# Shaping a nanobody against a Flavobacterium DUF7683 protein

The target is a DUF7683 domain-containing protein from Flavobacterium.

Target sequence: MPYKRNNIVKIVTYIQESEYSNDLINREINCSHIPITILRTIFNNVGDDYEMFLPYEINLEKSITLNSFMNPPIMFDFSKYEYALQRYGDYEAI

Starting nanobody, numbered sequentially along the chain: QVQLVESGGGLVQAGGSLRLSCAASGSIFNILSMGWYRQAPGKQRELVAAILFDDTLIYADSVKGRFTISRDNAKNTVYLQMNSLKPGDTAVYYCNLNIKRDGRAYRYWGQGTQVTVSS

Backbone model:
């Protein structure tokens, strides 16, 4: 099934932990419980990307704020990994 | 395996124009977005322009009206037409591709192309 808006059954939000050297995703942490309205206040550079479908880098300051919504808290390790918030549609394959 | 190759950077006088190209090759599936980011020395990488999966165009406020993003789906290529260039546009420009594969999002970056705008 093509990735199109009409095929999307839900929108998910993940924090992606990836390696600096090769951009391989080490893990994804589900944070879909955080409302988009909260995310837009944390990531004040979203501009016209109102649904936040672009990736947004997470720095130390943002990680602290995001962690206030996480149970359990995320163990960020900025010495080994970079982090991004990624939202996308999820759908069933044809 | 996905590879991104940027081209089109260079030195240009203020008020001039450049066109950047980014060709994506490899196992390209379900494109979530393609776009351009830039990073000047001592600054964080920032969004310049992007095309979302539904053809929504996103521009940073600093480039609206001067830059135009477009794509050629047959070539898996995204372009950035940069007009009315200013010294503040000087940066390394990076192509970004985000795809959905096996239920996950993957991000890819190009090597970067230098754009230098002289006053």
């Amino acid at each position: 099934m093509p990735y199109k808006r009409n095929n999307i059954v839900k929108i998910v939000t993940y924090i992606q932990e990836s390696e600096y050297s090769n951009d391989l995703i080490n893990r994804e942490i589900n944070c879909s419980h955080i409302p988009i309205t909260i995310l837009r206040t944390i990531f004040n550079n979203v501009g016209d990307d109102y649904e936040m479908f672009l990736p947004y880098e997470i720095n130390l300051e943002k990680s602290i704020t995001l962690n206030s919504f996480m149970n359990p808290p995320i163990m960020f390790d900025f010495s080994k990994y970079e982090y991004a918030l990624q939202r996308y549609g999820d759908y069933e394959a044809i | 395996q996905v590879q991104l190759v940027e081209s089109g950077g260079g030195l240009v006088q203020a008020g001039g124009s450049l066109r950047l190209s980014c060709a994506a090759s490899g196992s390209i599936f379900n494109i979530l977005s393609m776009g351009w980011y830039r990073q000047a020395p001592g600054k964080q990488r920032e969004l310049v322009a992007a095309i979302l999966f539904d053809d929504t165009l996103i521009y940073a406020d600093s480039v609206k009206g001067r830059f135009t993003i477009s794509r050629d789906n047959a070539k898996n290529t995204v372009y950035l037409q940069m007009n009315s260039l200013k010294p503040g546009d000087t940066a390394v420009y990076y192509c970004n591709l985000n795809i959905k594969r096996d239920g996950r999002a993957y991000r890819y970056w190009g090597q970067g192309t230098q754009v230098t705008v002289s006053s």

All structures and outcomes here are computed rather than measured, so real binding may differ.

## Round 1: Ile58Lys

The nanobody's Ile58, in CDR2, lies against target Asp48, Asp49 and Leu54. Changing it to lysine is predicted to weaken binding.

Lys58 forms a salt bridge with Asp48 but gives up the other packing, and CDR3 loses contacts with target Pro55 and Ser18. The charge pair probably cannot make up for a branched hydrophobic side chain beside Leu54. The starting design remains the current lead.

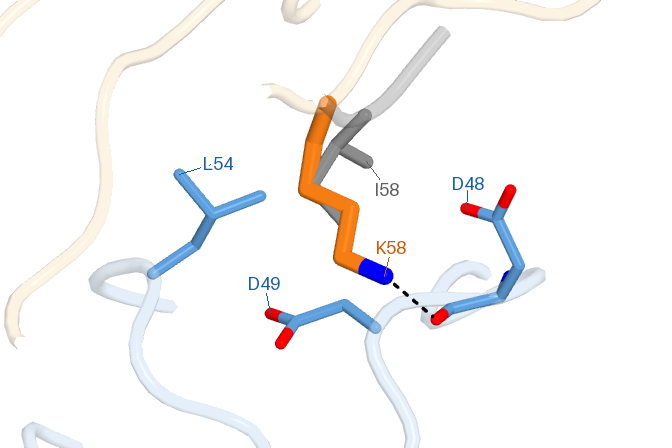
Ile58Lys, with the old side chain in gray, the new one in orange, and target Asp48, Asp49 and Leu54 in blue. Each close-up shows one of several predicted models, with close polar atoms joined by dashes; the text counts only contacts that most of the models share.

## Round 2: Ala50Pro/Ile58Ala

Both CDR2 residues touch target Leu54, and Ile58 also reaches Asp48 and Asp49. The pair ranks far worse than the current lead.

No reliable complex emerges. Proline may distort the nanobody's strand, and alanine leaves less surface to cover Leu54, but their effects cannot be separated.

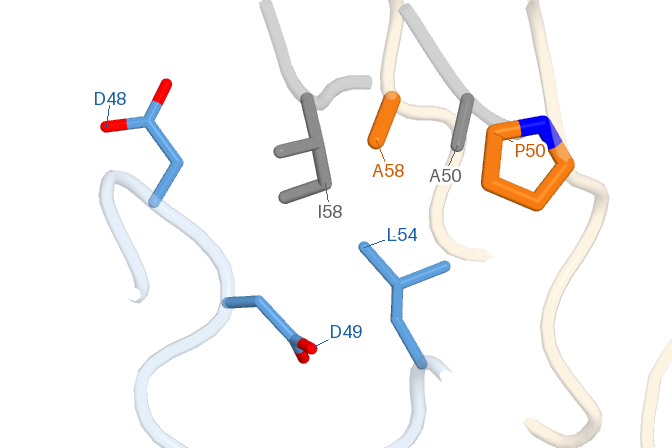
Ala50Pro/Ile58Ala near target Asp48, Asp49 and Leu54.

## Round 3: Ala50Tyr

Here only Ala50 changes, its methyl group resting on target Leu54. Predicted binding is sharply reduced.

The model cannot place this nanobody with confidence. A likely explanation is that Leu54 sits too close to leave room for an aromatic ring.

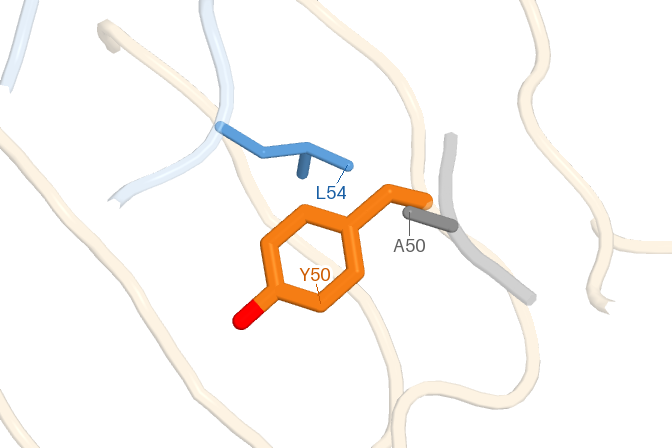
Ala50Tyr beside target Leu54.

## Round 4: Asp54Phe

In CDR2, Asp54 makes a salt bridge with target Arg5. With phenylalanine there, predicted binding is essentially unchanged.

The ring lies against Arg5 and target Ile8, apparently trading a charge pair for packing of similar value. The substitution is not kept.

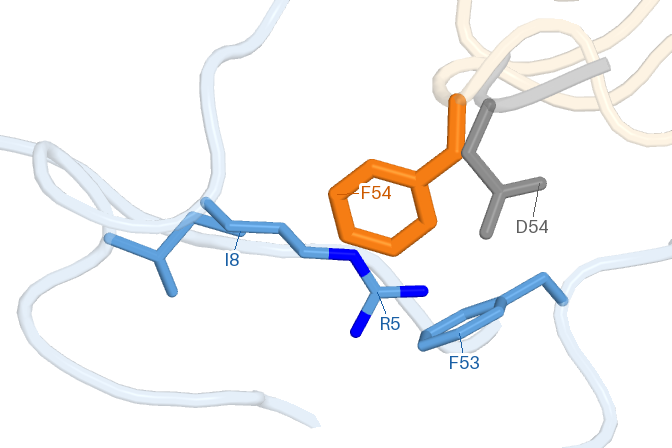
Asp54Phe with target Arg5, Ile8 and Phe53.

## Round 5: Ser33Ile/Phe53Met

Ser33 in CDR1 grazes target Leu54 and Pro55, while the nanobody's Phe53 in CDR2 contacts target Tyr3, Lys4, Arg5, Ile8 and Phe53. This variant underperforms badly in silico.

Its placement is too uncertain to read contacts from. Isoleucine could crowd Leu54 and Pro55, or methionine could be a poor stand-in for the ring.

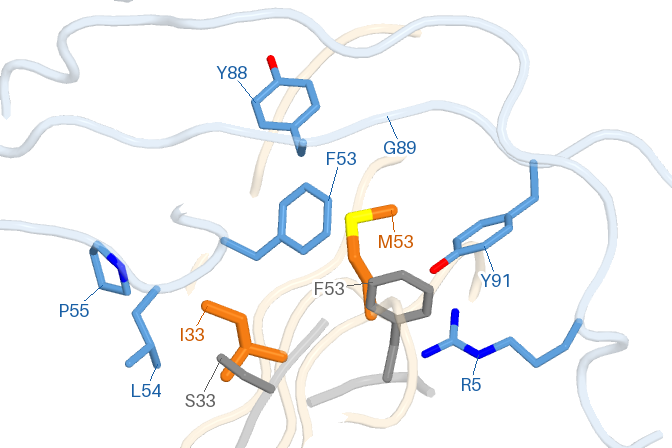
Ser33Ile/Phe53Met amid target Arg5, Phe53, Leu54, Pro55, Tyr88, Gly89 and Tyr91.

## Round 6: Asn96Pro/Arg107Met

In CDR3, Asn96 only brushes target Pro55, whereas Arg107 leans on Pro55 and hydrogen-bonds to target Gln16 and Ser18. Together the substitutions are predicted to diminish binding greatly.

The prediction settles on no dependable arrangement. Methionine cannot reproduce arginine's hydrogen bonds, and proline may disturb the base of the loop, so either could be responsible.

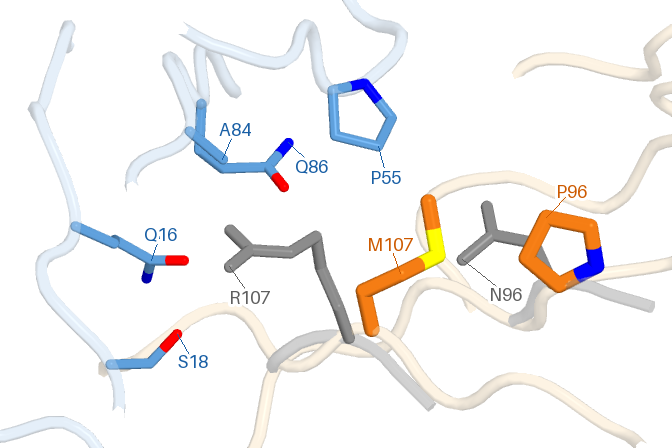
Asn96Pro/Arg107Met with target Gln16, Ser18, Pro55, Ala84 and Gln86.

## Round 7: Asn96Lys

Asn96, with its glancing contact to target Pro55, now changes alone. The result ranks about level with the current lead.

Lys96 reaches Pro55, while the nanobody's Asn98 leaves that proline and hydrogen-bonds to target Gln86. The contacts seem to be reshuffled without net gain, and Asn96 stays.

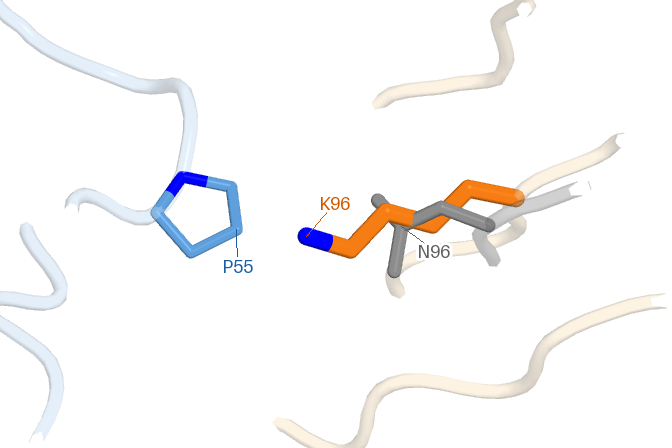
Asn96Lys next to target Pro55.

## Round 8: Tyr106Gly

Tyr106 in CDR3 makes only marginal contact with target Ile25. Removing its side chain leaves predicted binding much the same.

Glycine is just as marginal a neighbor, suggesting that the ring contributes little in this design. The current lead keeps its tyrosine.

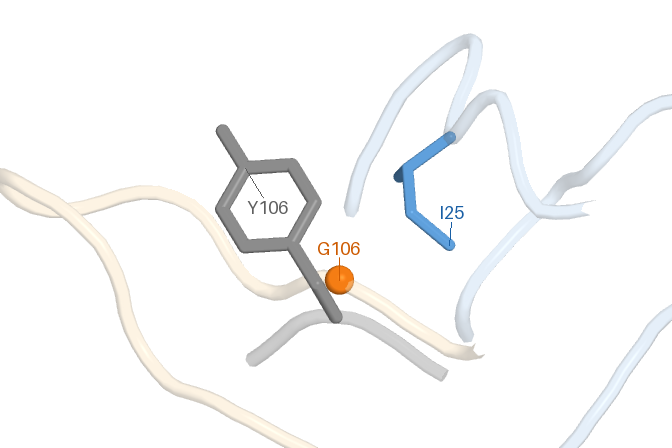
Tyr106Gly near target Ile25.

## Round 9: Asn98Tyr

Asn98, also in CDR3, sits against target Pro55. Tyrosine here is predicted to weaken binding severely.

No trustworthy binding geometry is found. Aromatic rings often stack well on proline, but this site probably lacks the space for one.

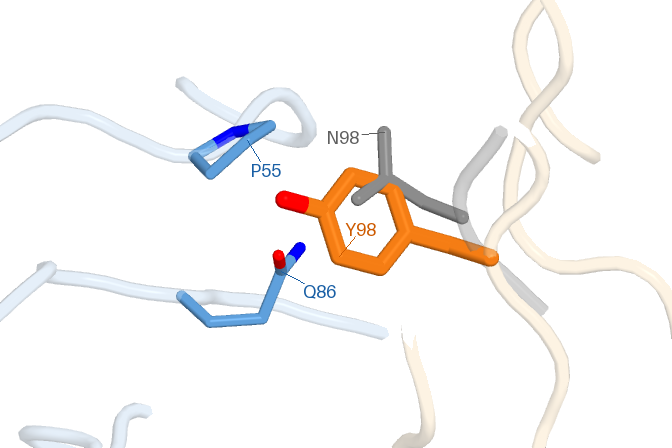
Asn98Tyr with target Pro55 and Gln86.

## Round 10: Leu52Phe/Arg107Tyr

Leu52 in CDR2 covers target Phe53 and Leu54, and Arg107 engages target Gln16, Ser18 and Pro55. The double substitution ranks much worse.

Phe52 keeps the same partners, while Tyr107 trades arginine's contacts for a hydrogen bond to target Gln86. Losing arginine is a plausible cause, as in round 6, though the bulkier residue at 52 may also cost something.

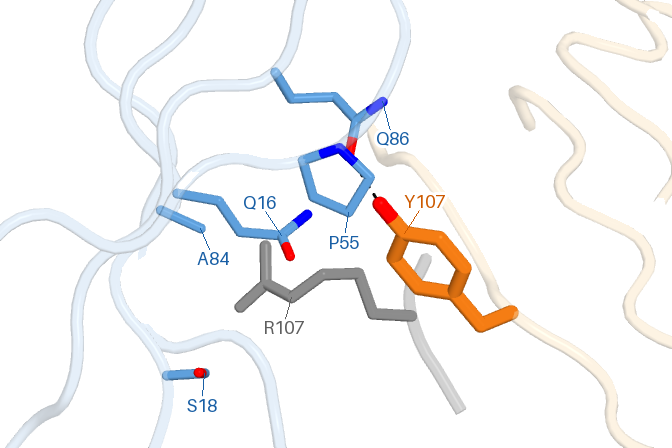
The Arg107Tyr substitution with target Gln16, Ser18, Pro55, Ala84 and Gln86.

## Round 11: Tyr108Lys

Tyr108, toward the end of CDR3, has no consistent contact with the target. Lysine at this position is predicted to strengthen binding.

Lys108 lies against target Asp23 and forms a salt bridge with it. Nearby, the nanobody's Arg104 now touches target Leu24, and its Ala105 gains packing and a backbone-to-backbone hydrogen bond with target Ile25, although Arg107 loses its bond to Ser18. The new charge pair may help draw CDR3 against this target loop. This becomes the current lead.

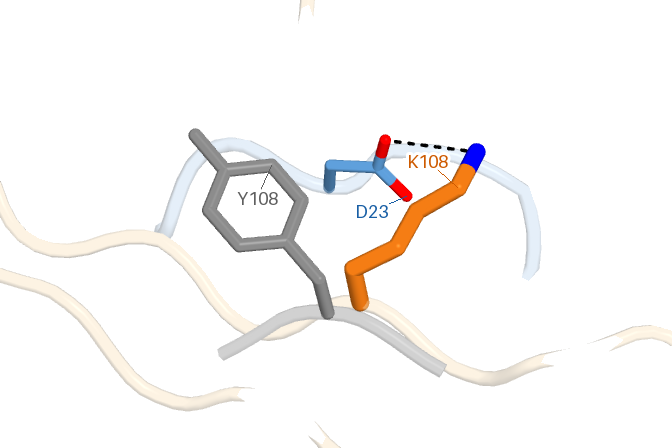
Tyr108Lys beside target Asp23.

## Round 12: Asp54Trp

In the current lead, the nanobody's Asp54 no longer holds any steady target contact. The tryptophan variant outperforms it in silico.

Trp54 settles against target Arg5 and Phe53. In the framework, Tyr37 gains a hydrogen bond to the backbone of target Pro55, and Gln44 bonds to target Asn59 and the Glu57 backbone. The broad ring may help by replacing an idle side chain, whereas phenylalanine in round 4 displaced a salt bridge. Trp54 is carried forward.

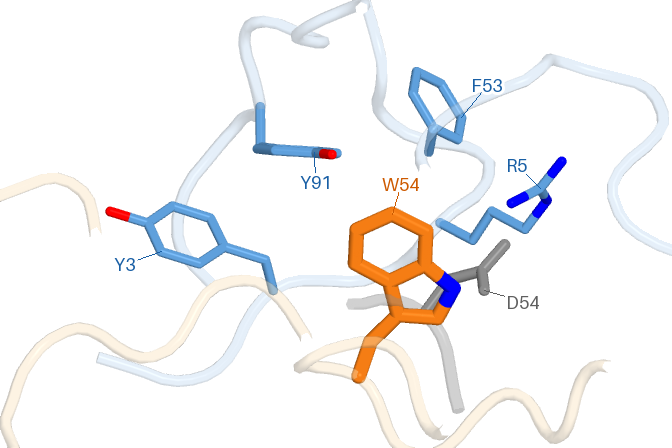
Asp54Trp with target Tyr3, Arg5, Phe53 and Tyr91.

## Round 13: Leu32Tyr/Phe53Trp

Leu32 in CDR1 rests on target Tyr88, and the nanobody's Phe53 now touches target Tyr3 and Tyr91. Predicted binding is improved.

Tyr32 packs against target Phe53 and Tyr88, and hydrogen-bonds to Tyr3 and the backbone of Arg87 and Gly89. Trp53 finds no stable partner, but its neighbor Trp54 picks up target Pro2 and Tyr3, while some framework contacts lapse. Tyrosine's ring and polar tip look like the main benefit, although neither substitution is tested alone. Both join the current lead.

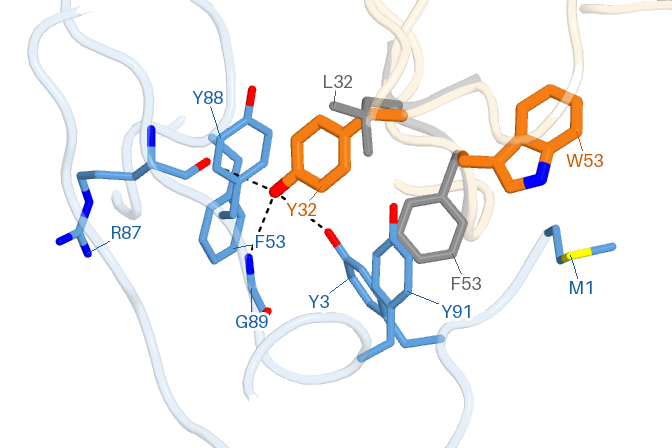
Leu32Tyr/Phe53Trp among target Met1, Tyr3, Phe53, Arg87, Tyr88, Gly89 and Tyr91.

## Round 14: Arg107Leu/Lys108Tyr

Arg107 now hydrogen-bonds to target Gln16 and Gln86, pairs backbones with Asp23, and lies against Ile25 and Pro55. Lys108 holds its salt bridge to Asp23. Replacing both is predicted to diminish binding markedly.

Leu107 touches Pro55 and Gln86 without the hydrogen bonds, and Tyr108 hardly reaches Asp23. Undoing round 11 probably explains part of the drop, and leucine's nonpolar side chain may add to it. The current lead stands.

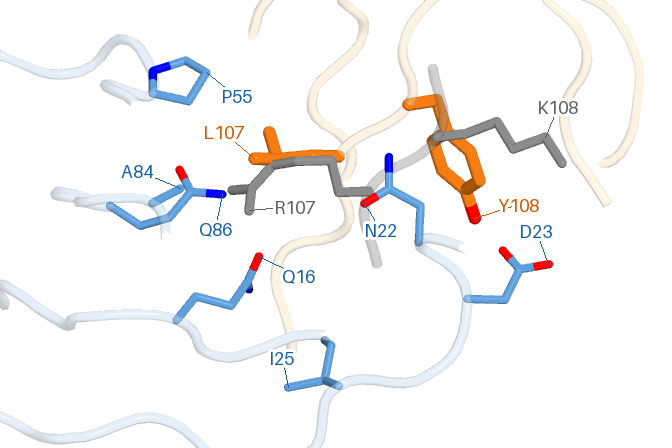
Arg107Leu/Lys108Tyr with target Gln16, Asn22, Asp23, Ile25, Pro55, Ala84 and Gln86.

## Round 15: Trp54Asp/Ile58Val

Trp54 contacts target Pro2 and Tyr3, while Ile58 spans target Asp48, Asp49 and Leu54. The variant performs about as well as the current lead in silico.

Asp54 regains the salt bridge to target Arg5, and the nanobody's Trp53 now reaches target Ile8. Val58 loses Asp48 but keeps Asp49 and Leu54. Aspartate seems adequate when it pairs with Arg5, though the two substitutions could be offsetting each other. Neither is adopted.

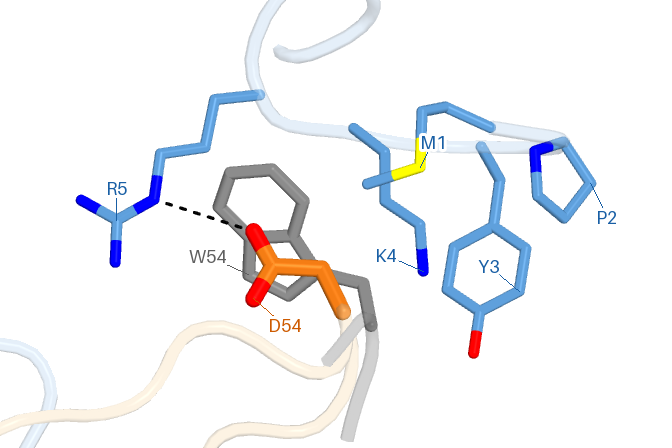
The Trp54Asp substitution with target Met1, Pro2, Tyr3, Lys4 and Arg5.

## Round 16: Ile31Val

Ile31 in CDR1 makes no lasting contact with the target. Shortening it to valine has no clear effect on predicted binding.

Val31 also stays clear of the target, which likely explains the tolerance. New framework contacts with target Tyr56 and Glu57 bring no evident gain, and Ile31 is retained.

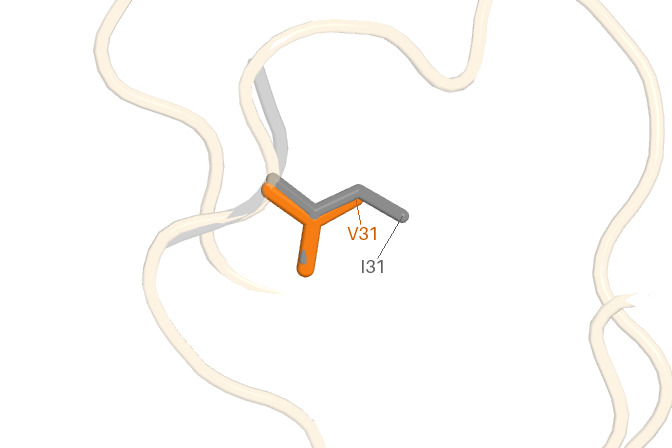
Ile31Val, with no target residue close enough to be drawn.

## The final design

The best design is the one from round 13, carrying Leu32Tyr/Phe53Trp/Asp54Trp/Tyr108Lys. It ranks far better than the start, and its interface is predicted with confidence.

Final sequence: QVQLVESGGGLVQAGGSLRLSCAASGSIFNIYSMGWYRQAPGKQRELVAAILWWDTLIYADSVKGRFTISRDNAKNTVYLQMNSLKPGDTAVYYCNLNIKRDGRAYRKWGQGTQVTVSS

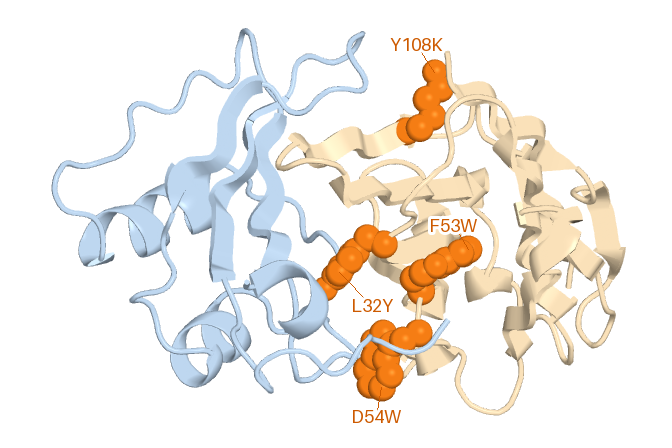
The whole final complex, with the target in pale blue, the nanobody in pale orange, and side chains that differ from the start as orange spheres.

## What this target wants

Around target Phe53, Leu54 and Pro55, the predictions favor a snug, largely hydrophobic fit from the nanobody's Leu47, Ala50, Leu52 and Ile58, with Tyr37 and Asn98 against the proline. Positions 50 and 98 appear to need compact side chains, and 58 a branched nonpolar one.

Near target Tyr3 and Tyr88, they favor the design with Tyr32, which both packs and hydrogen-bonds. Position 54 is more permissive, accepting an aromatic ring or an aspartate that reaches target Arg5.

Along target Asp23 to Ile25, they favor CDR3 backbone pairing, a positive charge at 108, and Arg107 bonding to target Gln16 and Gln86. Every variant lacking that arginine ranks far worse, though each carries another substitution too.

The predictions argue against tyrosine at 50 or 98, against lysine at 58 despite its salt bridge, and, more tentatively, against proline at 50 or 96.